The surface this nanobody covers is formed by a short N-terminal helix, several strands and a second helix of its target, a DUF2442 domain-containing protein from Bacteroidota. It offers exposed aromatic rings with acidic side chains nearby.

Target sequence: MKFFDYKAEKVEVSEVEIRVTLVDGREAALLISDFPLLKEATSSQRKNVEVINGYALYWPELGEDLSVAGFFEKEMISNNHK

Starting nanobody: QVQLVQSGGGLVQAGGSLRLSCAASVRGFRLMAVGWYRQAPGKQRELVADIFGGDYTEYADSGKGRFTISRDNAKNTVYLQMNRLKPEDTAVYYCHALNLRDETEEAWGQGTQVTVSS

Predicted starting complex, target first:
Amino acid sequence: MKFFDYKAEKVEVSEVEIRVTLVDGREAALLISDFPLLKEATSSQRKNVEVINGYALYWPELGEDLSVAGFFEKEMISNNHK
Amino acid sequence: QVQLVQSGGGLVQAGGSLRLSCAASVRGFRLMAVGWYRQAPGKQRELVADIFGGDYTEYADSGKGRFTISRDNAKNTVYLQMNRLKPEDTAVYYCHALNLRDETEEAWGQGTQVTVSS
Repeated sequence: MKFFDYKAEKVEVSEVEIRVTLVDGREAALLISDFPLLKEATSSQRKNVEVINGYALYWPELGEDLSVAGFFEKEMISNNHK
Repeated sequence: QVQLVQSGGGLVQAGGSLRLSCAASVRGFRLMAVGWYRQAPGKQRELVADIFGGDYTEYADSGKGRFTISRDNAKNTVYLQMNRLKPEDTAVYYCHALNLRDETEEAWGQGTQVTVSS
């Protein structure tokens, strides 16, 4: 299962993106505009994020969750096999 | 302690479809990694698909393109949609959940028989 191959050591939330840095140094980012709950949130709400053992990001105020693996293993958006 | 209840199995002709459900009894299910496994008589249990959150899915080659895993957080339920079923898909299907905060906390569903006749 590739999910556990991706463990974050740092997570940064800006007005534009969420950026993760893995313990092995790899980096990736996702755009906040792709996530309606994050897009419509205040800056303070977006920064209120919990990192679950380095494997997941959870925004308790928004009810949003993202996998760290998803920052690296995402395929093209138009792929309907997802 | 997490309890998983499965439903949706049964007998179907080849080419048919079934949707399996796995419902959790606890809050926090959304933060668990969930997988579907299957075991045919005389074979080892094998991964079929897994999901975390709304953004991560992985599929075994045997069902890729025919099976879709999904999650409804409001219902604490994970689904496996199985299309274009074949006799070799005949097996007992199990859901499995693992708590990412505490990896000693895991659960297996009771199993759901899927039988595909030719």

Both chains are numbered sequentially, with no antibody numbering scheme. At the outset, CDR1 lies against target Y58 and D65, CDR2 stretches from the target's N-terminus to S67 and A69, and CDR3 meets target F3, F4, E50, I52 and N53. Every structure and effect described here is computed by prediction, and none is measured. Each design is compared with its parent, the best design up to that point, and all changes are in the binder.

## Design 1: Y56V and L100G

Y56 in CDR2 rests against target F3 and A69 and hydrogen-bonds to the F3 backbone. L100 in CDR3 touches target F3 and F4, while its backbone bonds to target N53. Shrinking them to valine and glycine is strongly disfavored by the calculation, and the pair is dropped. No reliable binding arrangement emerges. Lost hydrophobic cover around F3 is a plausible cause, though the two effects cannot be separated.

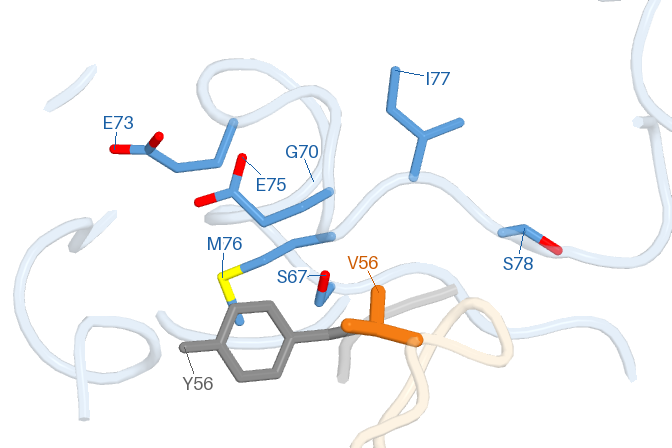
Y56V near target S67, G70, E73 and M76, with the old side chain gray, the new one orange and target residues blue. Throughout, dashed lines are the polar contacts of just the one model drawn; the description keeps to bonds found in a majority of the models.

## Design 2: L100F

Here the leucine against target F3 and F4 becomes phenylalanine. The change is predicted to be harmful and is not kept. The model cannot place the binder with confidence, so the contacts offer no explanation.

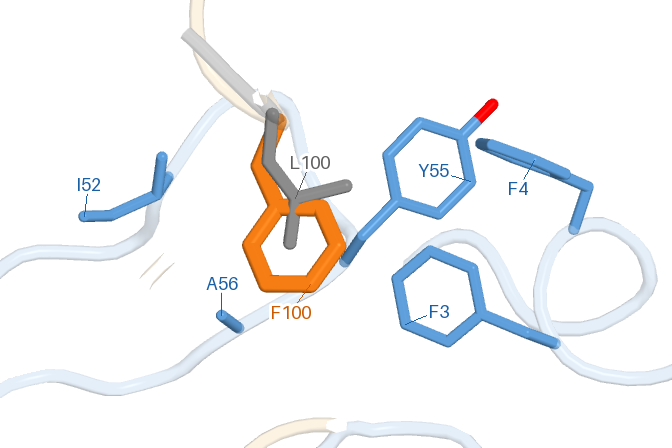
L100F beside target F3, F4, I52, Y55 and A56.

## Design 3: T57Q

T57 in CDR2 has no consistent contact with the target. Lengthening it to glutamine is predicted to be harmless but brings no gain, so the parent stays. Q57 only grazes target M76, and binder E58 gains contact with target K2, apparently too little to matter.

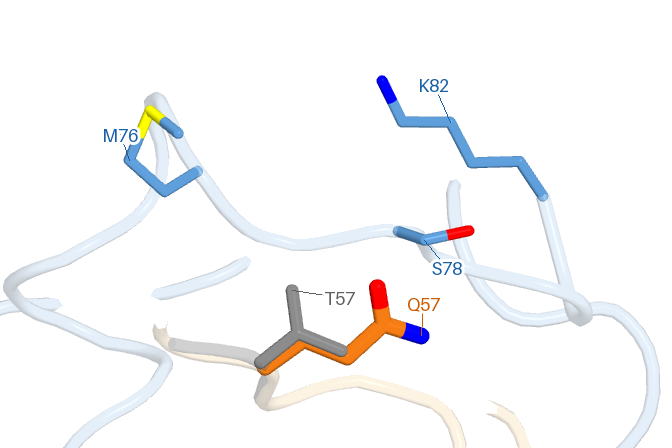
T57Q with target M76, S78 and K82.

## Design 4: Y56D and L100N

The two residues flanking target F3, Y56 and L100, become aspartate and asparagine. The calculation disfavors the pair, which is discarded. Again the binder's placement is uncertain. Small polar groups probably make poor neighbors for aromatic rings, but neither change can be blamed individually.

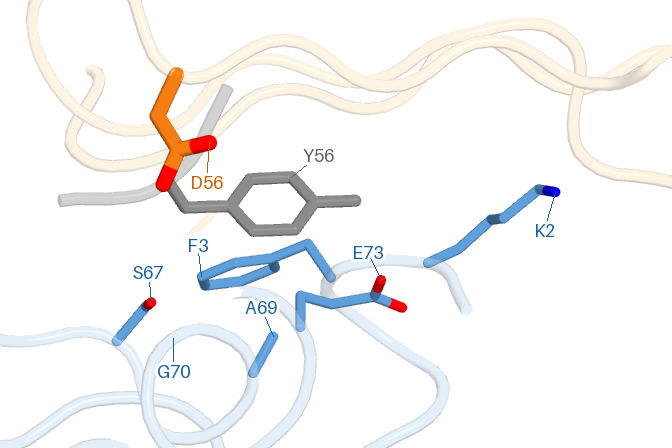
Y56D among target K2, F3, S67, A69, G70 and E73.

## Design 5: D50G

D50 in CDR2 lies against target M1. Removing its side chain is predicted to be helpful, and this design becomes the parent. G50 has no lasting target contact, but further along the loop the backbones of G53 and G54 gain hydrogen bonds to target S67 and D65, respectively. Taking a carboxylate away from a nonpolar methionine side chain may ease the cost of shedding water, and glycine may let the loop settle differently.

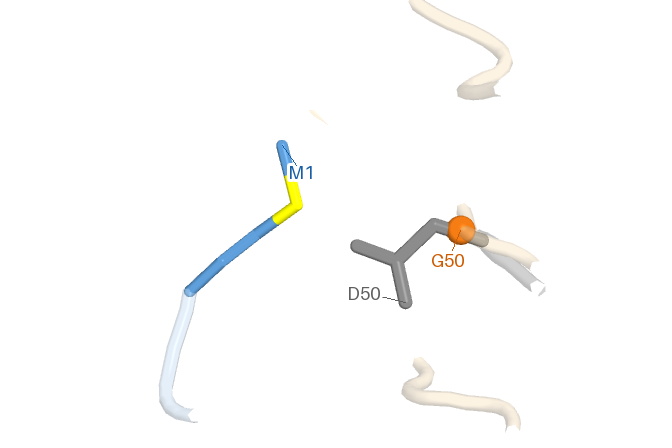
D50G next to target M1.

## Design 6: F52K and L98R

F52 in CDR2 now touches target M1 and F3, and L98 in CDR3 touches target F4. Making them lysine and arginine is disfavored by the calculation, and neither is retained. The binder shifts on the target: K52 keeps only F3, R98 loses F4, and binder L47 leaves target M1. Charged groups likely suit this nonpolar patch poorly, though their separate contributions are unresolved.

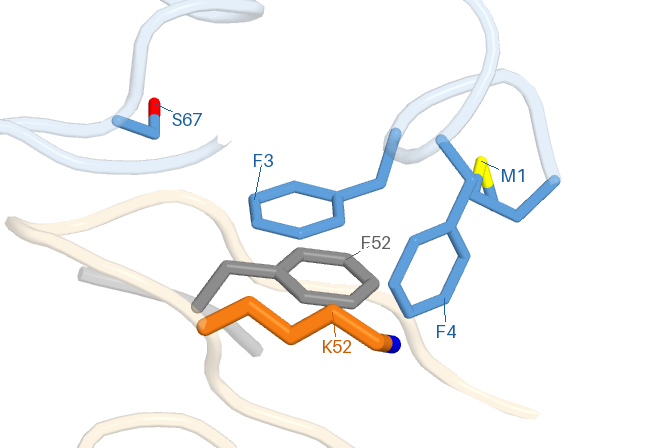
F52K with target M1, F3, F4 and S67.

## Design 7: D55R and T57Q

In the current parent, D55 in CDR2 has no stable target contact, and T57 just brushes target M76. Arginine and glutamine at these positions are favored by the calculation, and both are carried forward. R55 lies against target F35, forms a salt bridge with E64 and hydrogen-bonds to N79. The backbones of R55 and Q57 pair with those of target S78 and M76, although G53 loses its bonds to target S67.

Replacing a negative charge with a positive one near E64 is a likely benefit. T57Q alone was neutral, which points toward the arginine, but that was in a different parent and D55R is not tested alone.

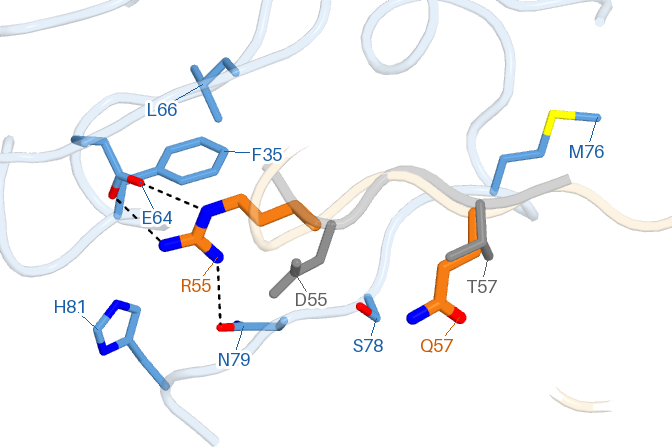
D55R and T57Q with target F35, E64, M76, S78, N79 and H81.

## Design 8: Q57V and L100F

Q57 makes a backbone pairing with target M76, while L100 touches target F3, F4 and Y55. Valine and phenylalanine together are predicted to be very harmful, and the parent stands. V57 contacts target I77 but loses the pairing, and F100 trades F4 and Y55 for target I52 and A56. Since L100F was unfavorable alone, it may account for some of the loss; the valine's share is unknown.

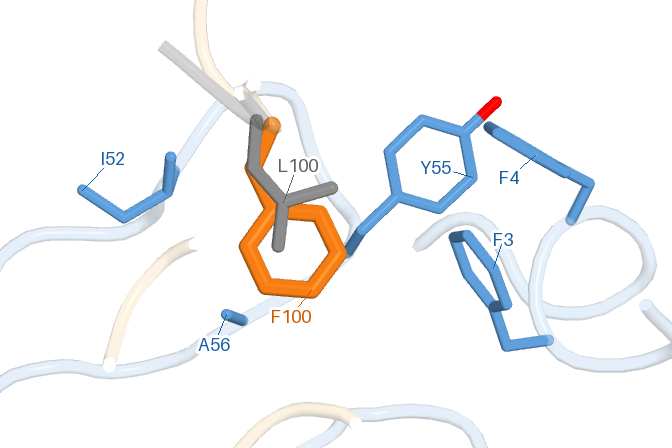
L100F with target F3, F4, I52, Y55 and A56.

## Design 9: F52R

F52 sits against target F3, A56 and S67 in this parent. The calculation strongly disfavors arginine here, and the change is dropped. R52 holds only F3, while binder A33 and L47 lose their contacts with the target's N-terminal residues. A flexible, charged side chain probably cannot fill the space as the phenyl ring does.

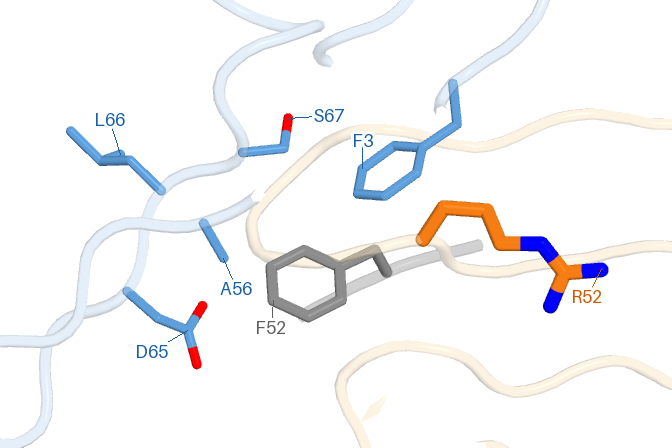
F52R near target F3, A56, D65, L66 and S67.

## Design 10: F52W and L100M

F52, against target F3, A56 and S67, becomes tryptophan, and L100, against target F3, F4 and Y55, becomes methionine. A large penalty is predicted, so both are discarded. W52 extends its reach to target D65 and L66, but M100 loses F4 and Y55, and binder Y56 leaves target G70. Either change could be responsible. Wider contact at one position does not ensure a better overall fit.

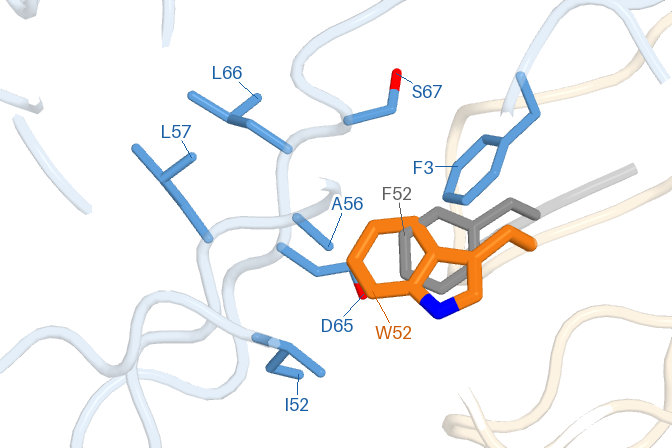
F52W among target F3, I52, A56, D65, L66 and S67.

## Design 11: G54I

G54 in CDR2 hydrogen-bonds through its backbone to target D65 and N80. Isoleucine is predicted to be neutral and is not adopted. It merely skims target E64 and D65, and the earlier bonds are no longer seen. The position seems to have room for a side chain without offering it a hydrophobic partner.

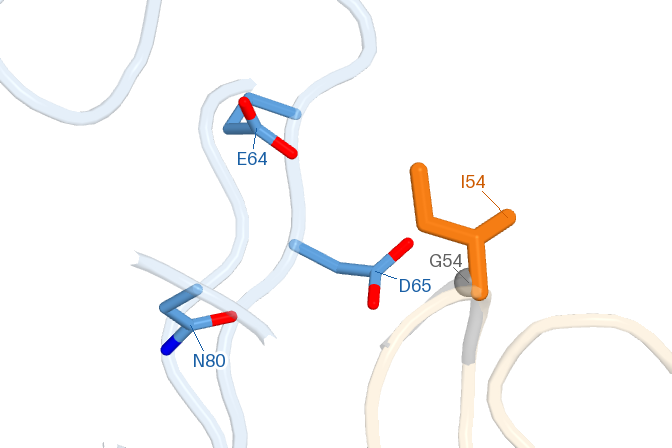
G54I with target E64, D65 and N80.

## Design 12: G53M

G53 in CDR2 makes only glancing contact with target D65. Methionine here is predicted to be helpful, giving a new parent. M53 lies across target I52, A56, Y58 and D65. Binder R30 gains contact with target Y58, and F52 exchanges target A56 for M1 and F4, while A33 loses F3 and F4. The flexible, nonpolar side chain probably covers a patch on the target's strands that glycine left bare.

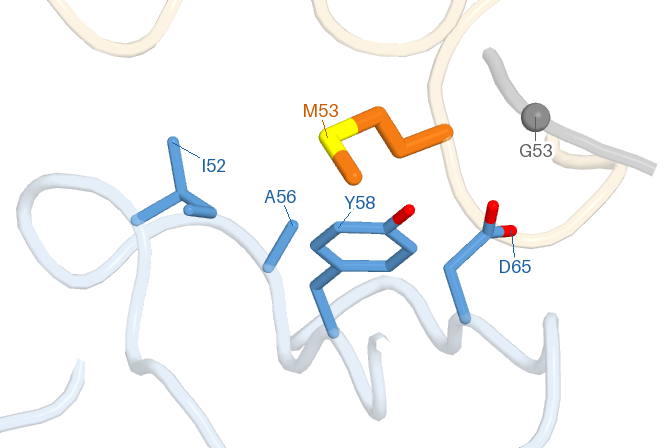
G53M with target I52, A56, Y58 and D65.

## Design 13: L100W

L100, still against target F3 and F4, is enlarged to tryptophan. This is strongly disfavored by the calculation and is not kept. W100 retains those contacts and adds target Y55, yet binder R30, L31 and Y56 lose target Y58, I52 and S67, respectively. The broad ring may fit locally only by displacing the other loops.

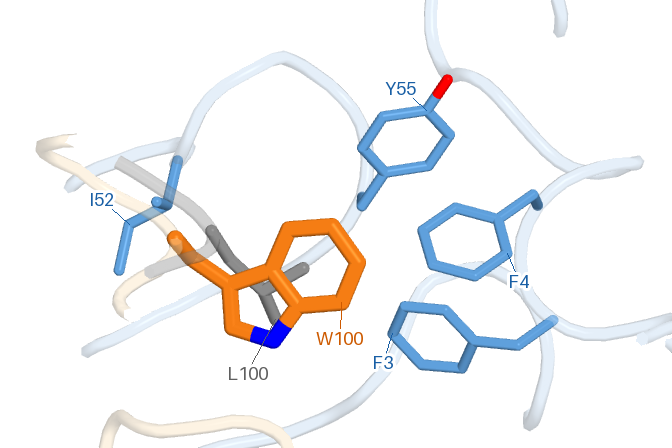
L100W beside target F3, F4, I52 and Y55.

## Design 14: E58L

E58 in CDR2 touches target M1 and K2 and hydrogen-bonds to the backbone of K2 and F3. Leucine is predicted to be very harmful, so the glutamate stays. L58 keeps only M1, and binder Y56 slips from target S67 and G70. A carboxylate can accept hydrogen bonds from exposed backbone NH groups at the start of a helix, and leucine's inability to do so likely explains the loss.

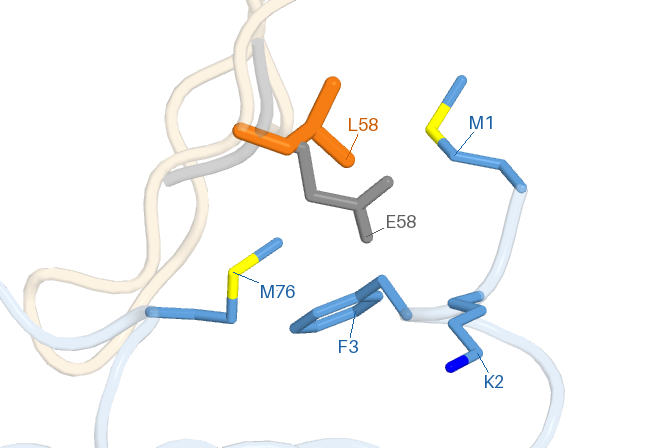
E58L near target M1, K2, F3 and M76.

## Design 15: L98K

L98, which touches target F4, becomes lysine. The calculation is essentially indifferent, and the parent is unchanged. K98 makes no persistent target contact, suggesting that the leucine contributes little. In hindsight, this makes F52K the likelier source of the penalty in design 6, although that design used arginine at position 98.

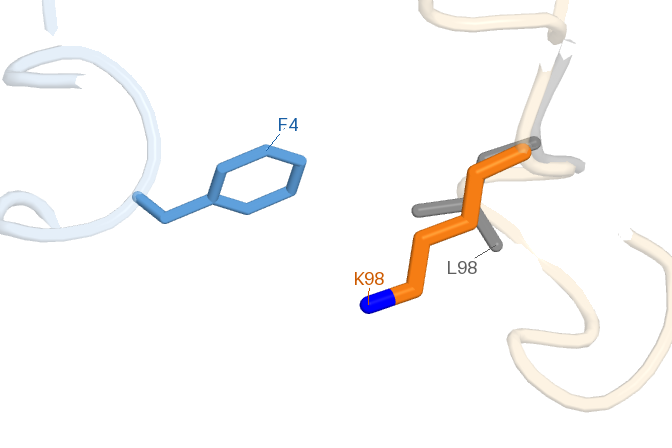
L98K beside target F4.

## Design 16: F52I

F52 now contacts target M1, F3 and F4. Replacing it with isoleucine is heavily disfavored by the calculation and goes no further. The isoleucine reaches only F3, and neighboring M53 loses target I52 and Y58. New hydrogen bonds from R55 and Y56 do not compensate. Hydrophobicity alone seems insufficient where the flat ring fits.

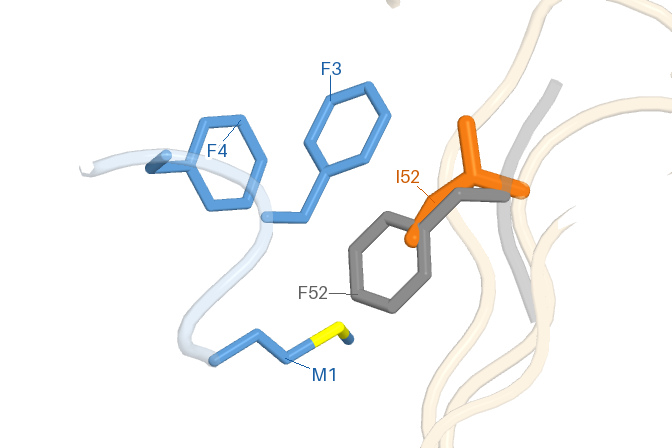
F52I with target M1, F3 and F4.

## Design 17: L100I

L100, against target F3 and F4, is exchanged for its isomer isoleucine. The change is predicted to be harmful, and leucine is retained. I100 keeps the local contacts and adds target I52, but binder L31 loses that same residue, and R30 and M53 leave target Y58. Branching closer to the backbone may be enough to disturb the neighboring loops.

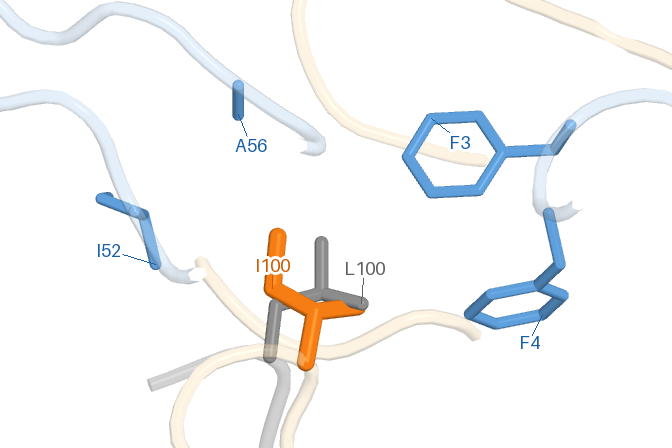
L100I with target F3, F4, I52 and A56.

## Design 18: L100F

Phenylalanine again replaces the leucine against target F3 and F4, this time in the parent carrying M53. The predicted harm is large, and the change is dropped. F100 adds target Y55 but loses the backbone bond to target N53, and R30, L31 and Y56 lose the same contacts as with tryptophan. The site appears to select for leucine's particular shape.

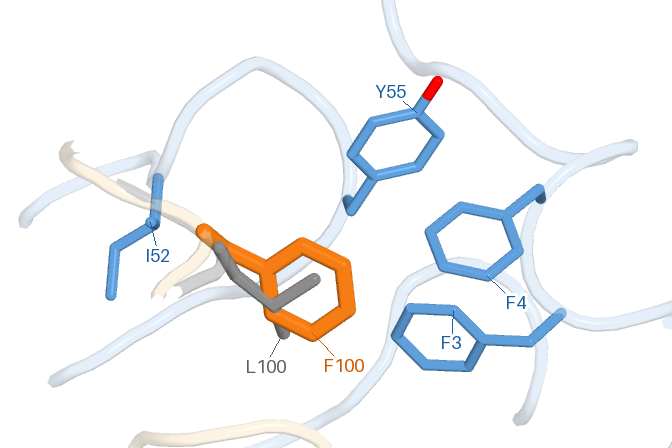
L100F near target F3, F4, I52 and Y55.

## What the target wants

The best design overall is design 12, which carries D50G, G53M, D55R and T57Q. The calculation favors it strongly over the starting nanobody and models its interface with confidence.

Its sequence: QVQLVQSGGGLVQAGGSLRLSCAASVRGFRLMAVGWYRQAPGKQRELVAGIFMGRYQEYADSGKGRFTISRDNAKNTVYLQMNRLKPEDTAVYYCHALNLRDETEEAWGQGTQVTVSS

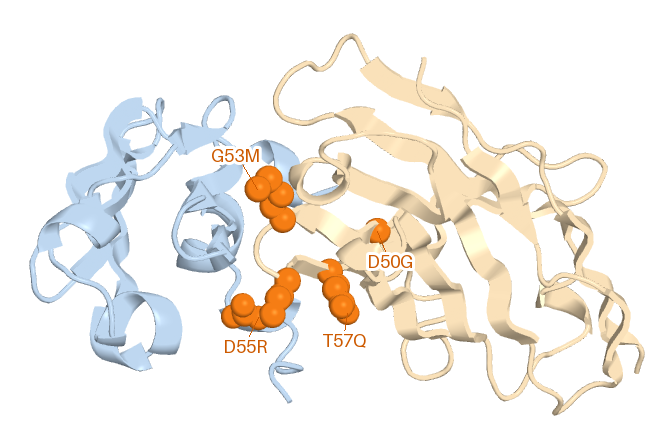
The final complex, with the target pale blue, the binder pale orange and side chains that differ from the start as orange spheres.

The predictions favor a closely fitted hydrophobic core around target F3 and F4, with phenylalanine at binder position 52 and leucine at 100. Methionine at 53 extends that core onto target I52, A56 and Y58, and glycine is preferred to aspartate at 50. Binder Y56 spans target F3 and the region from S67 to I77, though the evidence for keeping it comes only from paired changes.

Around the core, the predictions favor glutamate at 58 to bond with the target's N-terminal backbone. They also favor R55 and Q57 together, which in the final model pair with the backbone of target S78 and M76, with R55 contacting H81 and its earlier salt bridge no longer seen. Binder R30 and R101 form salt bridges with target D65 and E50 but are untested. Positions 54 and 98 tolerate isoleucine and lysine, respectively.

The calculation argues against a positive charge or a branched aliphatic side chain at 52, aromatic rings or isoleucine at 100, and a nonpolar replacement at 58. Extra local contact is not favored when it comes at the expense of the neighboring loops' fit.